Target, a bacterial type II toxin-antitoxin system RelE/ParE family toxin: MKVSYSKAFIKAIEKLSIDQKDTVSKIINQVKKAAVLSDIHNCRKLTAYKNVYRIRIGNYMAIFLFIILKDTVYFQYFLPRGEAYNKEYLKNIK

Starting minibinder, 66 residues: GDNEIFESDKDMVQFVVDEKPKKFKKALKYARKYGIKTVEDFLDFVEENEDNDFGLFLFLQALAYQ

The site combines a target strand containing Tyr5 with a helical surface running from Lys7 to Lys33. Binder Phe6 makes a backbone hydrogen bond with target Tyr5, while Met12 and Phe15 on the binder's first helix cover target Ile10. The binder's fourth helix lies across target Ile13, Ile18 and Ile28. Salt bridges surround these contacts, including binder Asp9 with target Lys32 and binder Lys20 with target Glu14.

All structures and binding outcomes here are computed, not measured. Each variant is made from and compared with the current lead, initially the starting design.

## Variant 1: Phe15Glu/Val16Phe

Phe15Glu/Val16Phe is expected to reduce affinity sharply. In the current lead, Phe15 rests on target Lys7 and Ile10, and Val16 on target Glu14. The variant cannot be placed reliably, so its contacts are unknown. A carboxylate is probably poor cover for an isoleucine, but either substitution could be responsible.

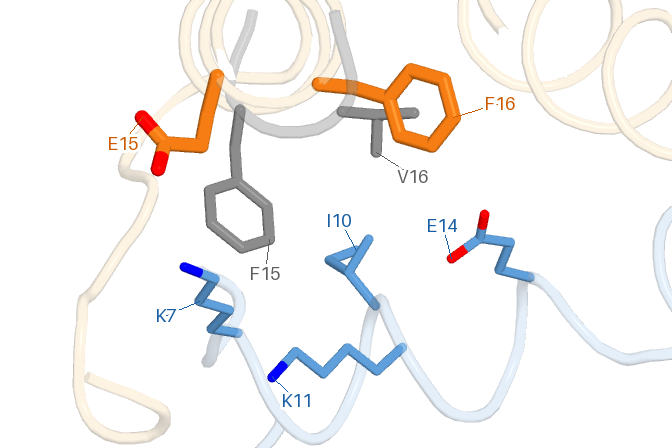
Phe15Glu/Val16Phe near target Lys7, Ile10, Lys11 and Glu14, with old side chains gray, new ones orange and target residues blue. Throughout, dashed lines are the polar contacts of just the one model drawn; the description keeps to bonds found in a majority of the models.

## Variant 2: Gly1Ser

Gly1Ser is expected to leave affinity about the same and is not kept. Both residues only graze target Lys7, so the added hydroxyl appears to have little to do.

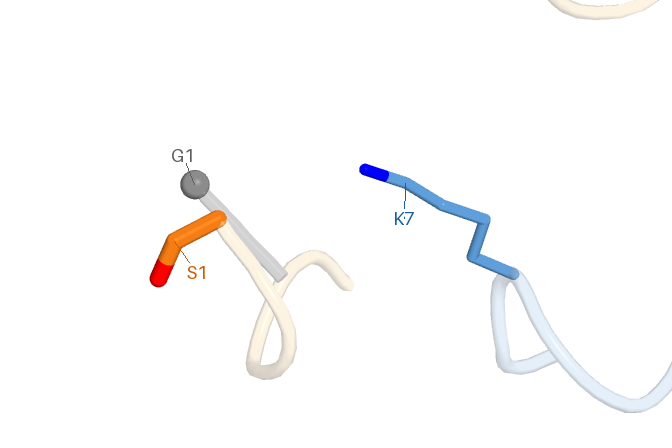
Gly1Ser beside target Lys7.

## Variant 3: Gln61Arg

Gln61Arg is expected to enhance affinity. On the fourth helix, glutamine lies against target Ile18 and hydrogen-bonds to its backbone. Arginine gives up that bond, keeps the packing and forms a salt bridge with target Asp22, which binder Phe57 now also contacts. A long aliphatic stem with a positive tip seems well suited to an isoleucine beside an acid. This becomes the current lead.

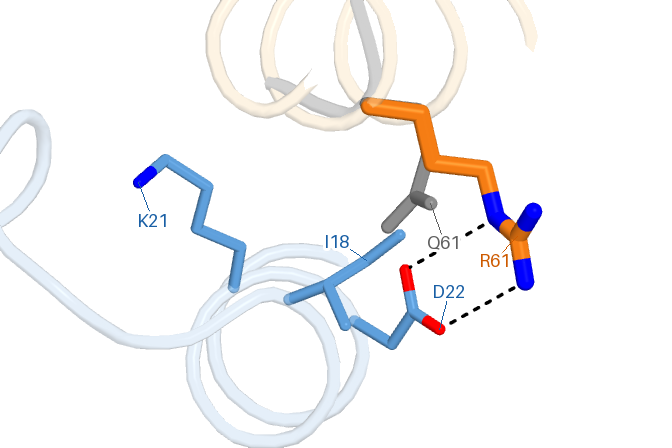
Gln61Arg with target Ile18, Lys21 and Asp22.

## Variant 4: Asp9Glu/Met12Val

Asp9Glu/Met12Val is expected to be a much weaker binder. Glu9 preserves the hydrogen bond to target Tyr5 and the salt bridge to Lys32, and adds packing against Tyr5. Val12 still reaches target Ile10 but loses methionine's contact with Tyr5, and binder Phe15 comes off Ile10. Thinner hydrophobic packing is the likelier cause, though neither substitution is tested alone.

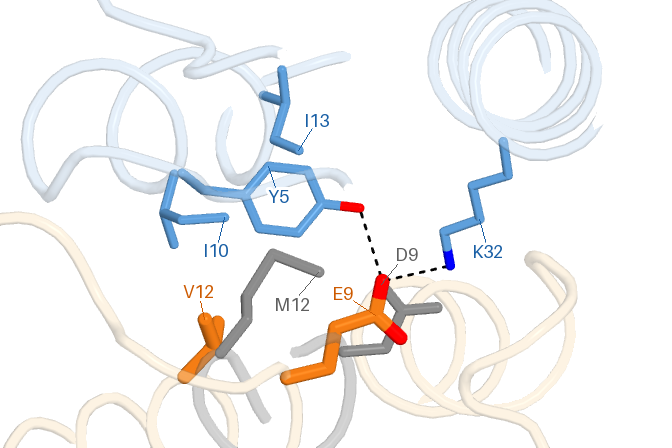
Asp9Glu/Met12Val with target Tyr5, Ile10, Ile13 and Lys32.

## Variant 5: Phe6Met/Arg61Tyr

A large drop in affinity is expected from Phe6Met/Arg61Tyr. It removes the ring that lies along target Tyr5, Ser6, Lys7 and Ile10, together with the charge that pairs with target Asp22. Both losses could matter, and there is no trustworthy model of what replaces them.

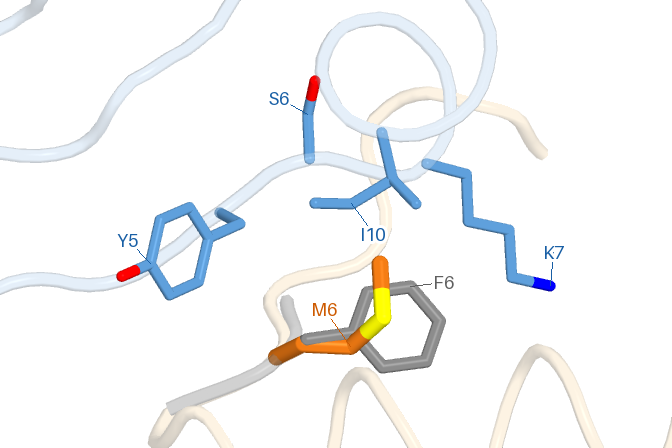
Phe6Met beside target Tyr5, Ser6, Lys7 and Ile10.

## Variant 6: Phe15Ile/Asp51Gln

Phe15Ile/Asp51Gln is expected to reduce affinity greatly. In the current lead, Phe15 covers target Lys7 and Ile10, and loop residue Asp51 has a backbone hydrogen bond with target Lys33. Isoleucine may lack the ring's reach despite being hydrophobic, but the new arrangement is uncertain and the loop change could also contribute.

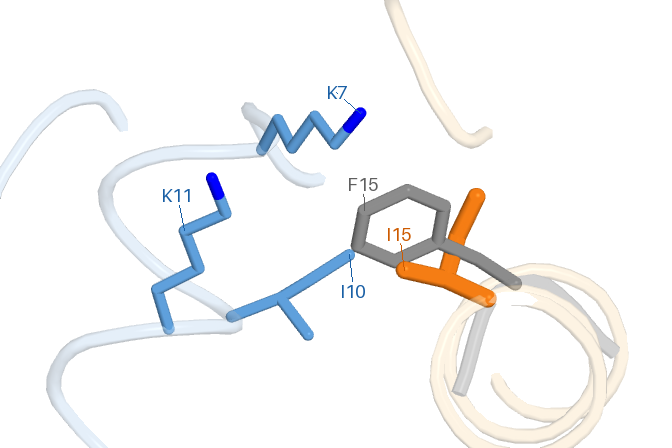
Phe15Ile near target Lys7, Ile10 and Lys11.

## Variant 7: Phe6Tyr

With Phe6Tyr, expected affinity is essentially unchanged. Tyrosine retains the backbone bond to target Tyr5 and all of phenylalanine's packing partners, while binder Phe15 picks up target Lys11. The shared ring appears to do the work, and the current lead keeps Phe6.

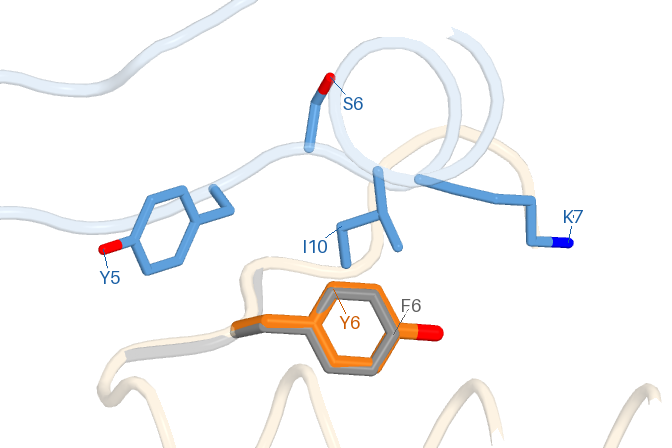
Phe6Tyr with target Tyr5, Ser6, Lys7 and Ile10.

## Variant 8: Lys20Arg/Arg61Val

Lys20Arg/Arg61Val is expected to be a far weaker binder. No dependable complex emerges, so the explanation rests on chemistry. Arg20 could in principle preserve lysine's salt bridge to target Glu14, whereas short, neutral Val61 cannot form one with target Asp22. That makes position 61 the more plausible cause.

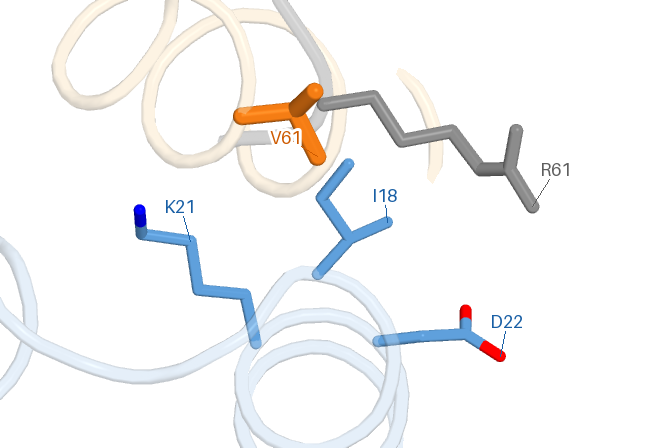
Arg61Val near target Ile18, Lys21 and Asp22.

## Variant 9: Arg61Asn

Arg61Asn is expected to reduce affinity. Asparagine hydrogen-bonds to target Asp22, but the salt bridge and the packing against target Ile18 are gone. A new bridge between binder Glu4 and target Lys7 does not make up the difference. This suggests that arginine's length and charge offer more than a neutral polar contact.

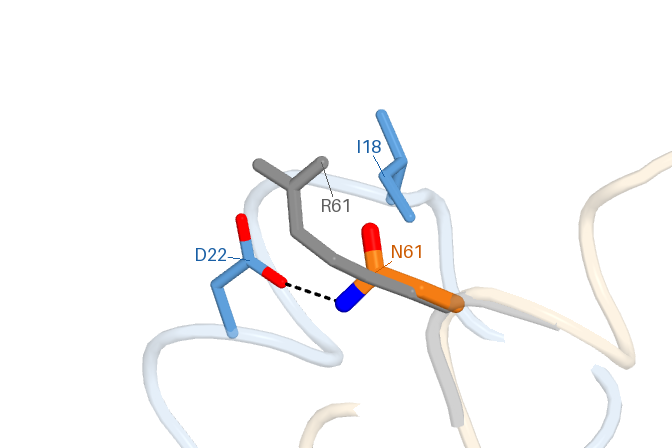
Arg61Asn with target Ile18 and Asp22.

## Variant 10: Ala64Trp

Ala64Trp is expected to weaken binding severely. Alanine sits against target Ile18 near the end of the fourth helix, and with tryptophan there the binder has no reliable placement. The indole is probably too bulky for such a close approach.

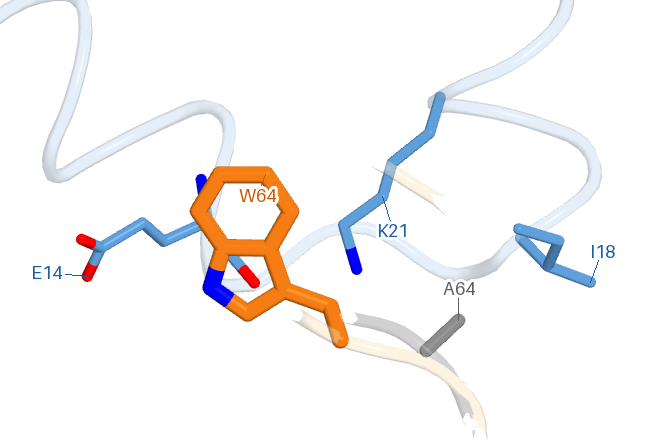
Ala64Trp near target Glu14, Ile18 and Lys21.

## Variant 11: Lys23Leu/Arg61Lys

Much lower affinity is expected for Lys23Leu/Arg61Lys. Binder Lys23, on the second helix, only brushes target Glu14, while Arg61 engages target Ile18 and Asp22. Lysine may be an inadequate stand-in for arginine, or the charge at 23 may matter more than its contact suggests. The modelled complex is too uncertain to say.

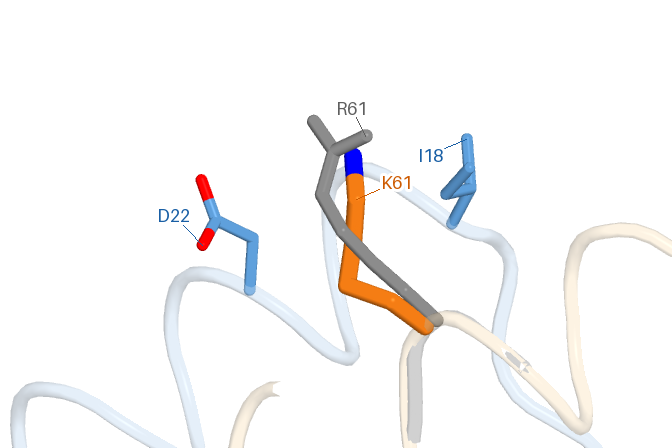
Arg61Lys beside target Ile18 and Asp22.

## Variant 12: Lys20Arg/Ala64Ser

Lys20Arg/Ala64Ser is expected to be a stronger binder. Arg20 keeps the loop's salt bridge to target Glu14 and also lies against that residue. Where alanine simply touched target Ile18, Ser64 hydrogen-bonds to target Lys21, adding polarity without tryptophan's bulk. Either could supply the gain, and both enter the current lead. Arg20 being acceptable here also points to Arg61Val as the problem in variant 8.

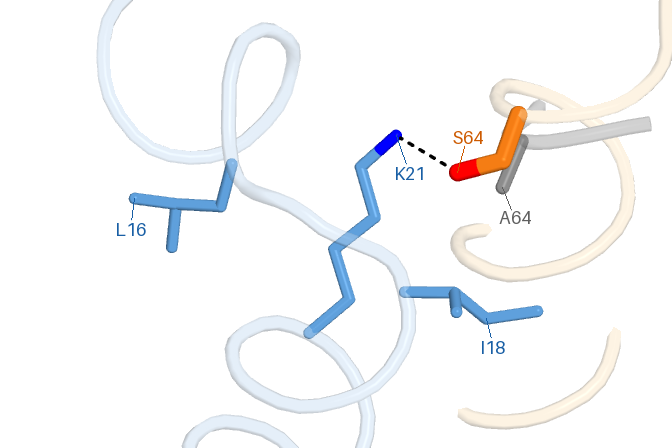
Ala64Ser with target Leu16, Ile18 and Lys21.

## Variant 13: Val16Phe

Val16Phe is expected to reduce affinity. Valine now only skims target Ile10 and Glu14, and phenylalanine presses against Glu14. Binder Lys23 gains a salt bridge to that glutamate, and binder Asn52 and Asp53 gain backbone hydrogen bonds with target Lys32 and Asn29, respectively.

However, Phe15 loses target Ile10, Arg20 stops packing against Glu14, and Glu50 loses its bridge to Lys32. The larger side chain seems to shift the binder at the expense of more useful contacts.

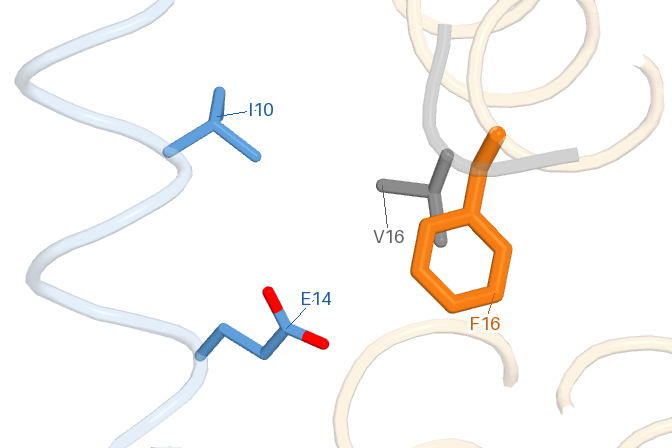
Val16Phe beside target Ile10 and Glu14.

## Variant 14: Ser8Asn/Lys37Glu

Ser8Asn/Lys37Glu is expected to be a weaker binder. Either residue at loop position 8 makes only glancing contact with target Val3 and Tyr5, and neither at 37 has a steady target partner. Binder Arg20 loses its packing against target Glu14, but the local contacts do not explain the result.

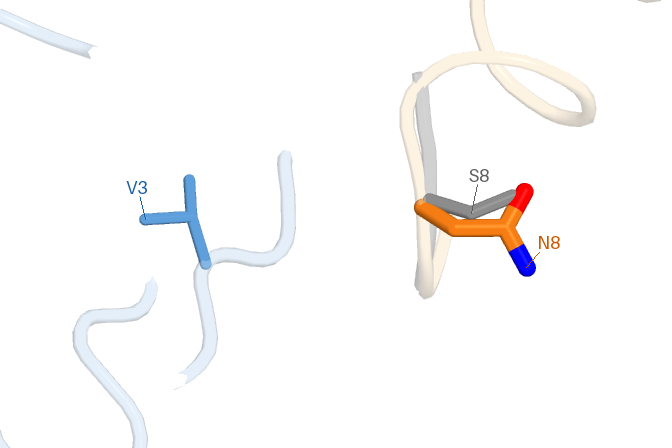
Ser8Asn near target Val3.

## Variant 15: Glu4Tyr/Ser8Lys

Glu4Tyr/Ser8Lys is expected to lower affinity by a wide margin. Tyr4 replaces glutamate's marginal contacts with packing against target Lys7 and a backbone hydrogen bond with target Tyr74. Lys8 loses serine's faint contacts. The pair makes this loop more positive near a lysine-rich surface, which may be unfavorable, though the contacts alone do not account for the drop.

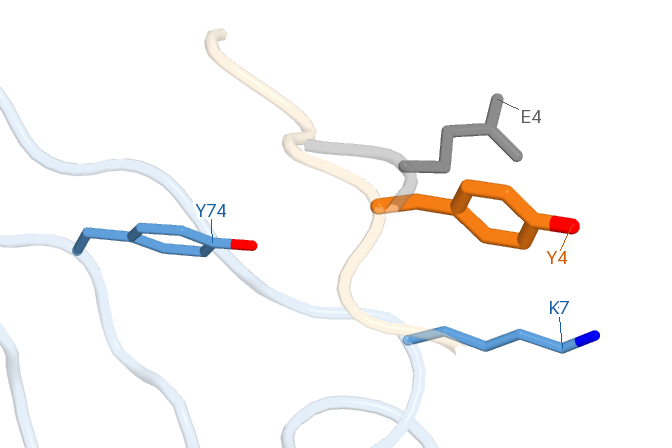
Glu4Tyr with target Lys7 and Tyr74.

## Variant 16: Ser8Val/Met12Tyr

For Ser8Val/Met12Tyr, the expectation is much weaker binding. Ser8 is peripheral, whereas Met12 fits against target Tyr5 and Ile10. A rigid tyrosine may crowd a space that suits flexible methionine, but the variant has no convincing bound position and valine's share is unknown.

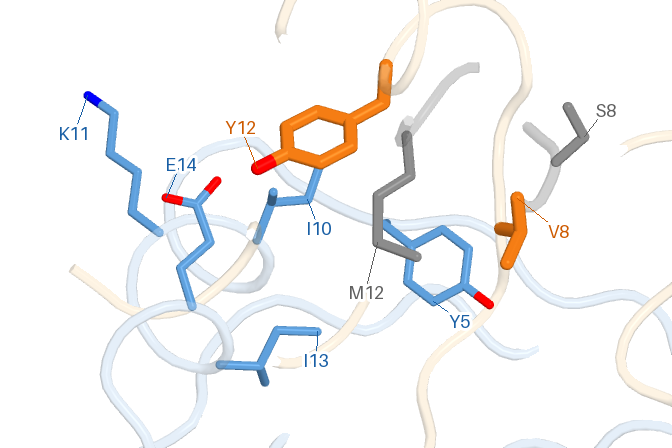
Ser8Val/Met12Tyr laid onto the earlier design's pose, with target Tyr5, Ile10, Lys11, Ile13 and Glu14.

## Variant 17: Phe15Lys/Asp53Asn

Phe15Lys/Asp53Asn is expected to reduce affinity steeply. Asn53 keeps aspartate's contact with target Asn29, packs against and hydrogen-bonds to target Lys32, and bonds to the backbone of target Ser25. Lys15, however, gives up the aromatic packing and puts a positive charge beside target Lys7. Binder Glu19 gains a bridge to Lys7, while Arg20 loses packing against target Glu14. The damage at 15 probably outweighs the added bonds.

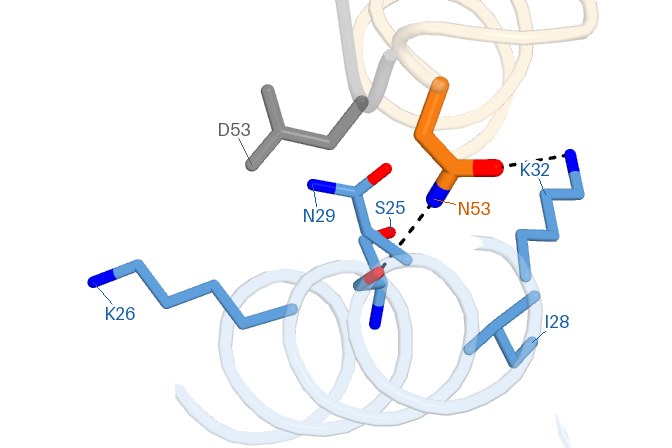
Asp53Asn with target Ser25, Lys26, Ile28, Asn29 and Lys32.

## Variant 18: Val16Phe/Phe57Ser

Val16Phe/Phe57Ser is expected to enhance affinity. Phe16 packs against both target Ile10 and Glu14, which valine hardly reached. On the fourth helix, Phe57 lay across target Asp22, Ser25 and Lys26, whereas serine only grazes the first two. Binder Met12 gains target Ile13, and Lys23 bridges to Glu14.

Since Val16Phe alone is unfavorable in the same background, Phe57Ser makes the difference. Removing one ring may let the binder settle around the other, although Ser57 might also help independently. Both substitutions are kept.

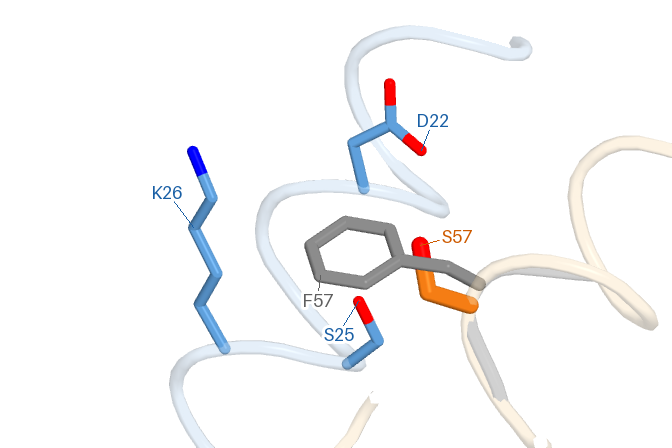
Phe57Ser near target Asp22, Ser25 and Lys26.

## What this target wants

The best design is variant 18, which carries Val16Phe/Lys20Arg/Phe57Ser/Gln61Arg/Ala64Ser. It has a confidently modelled interface and is expected to be a far stronger binder than the start.

Final sequence: GDNEIFESDKDMVQFFVDERPKKFKKALKYARKYGIKTVEDFLDFVEENEDNDFGLSLFLRALSYQ

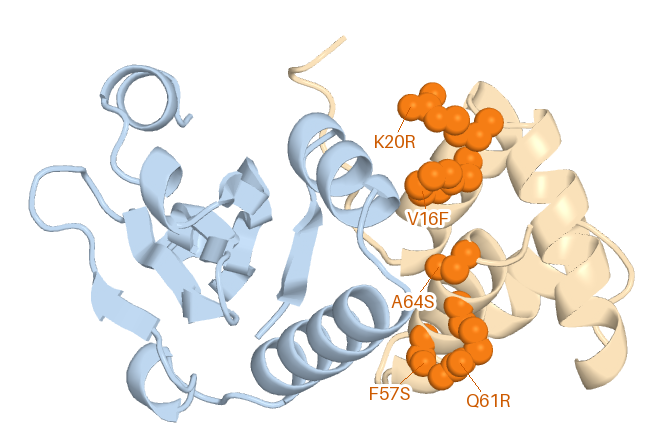
The final complex, with the target pale blue, the binder pale orange and side chains that differ from the start as orange spheres.

The predictions favor a hydrophobic cluster over target Tyr5, Ile10 and Ile13. On the binder, that means Phe or Tyr at 6 with its backbone paired to the target strand, methionine at 12 and phenylalanine at 15. Every replacement at 12 or 15 fares badly, although each comes with a second substitution. Phenylalanine at 16 is favored only alongside the small Ser57.

Around that cluster, they favor complementary polar groups: arginine at 61 spanning target Ile18 and Asp22, positive residues at 20 and 23 facing target Glu14, and a small serine at 64 reaching target Lys21. The final design also keeps Asp9 against target Tyr5 and Lys32, and the untested Leu56 and Leu60 against target Ile28 and Lys21, respectively.

The predictions argue against a charge at 15, a bulky residue at 64 and a short neutral residue at 61. They also caution against judging a substitution by its new contacts alone, because several variants gain some while losing packing against target Ile10 or Glu14, and their expected affinity falls.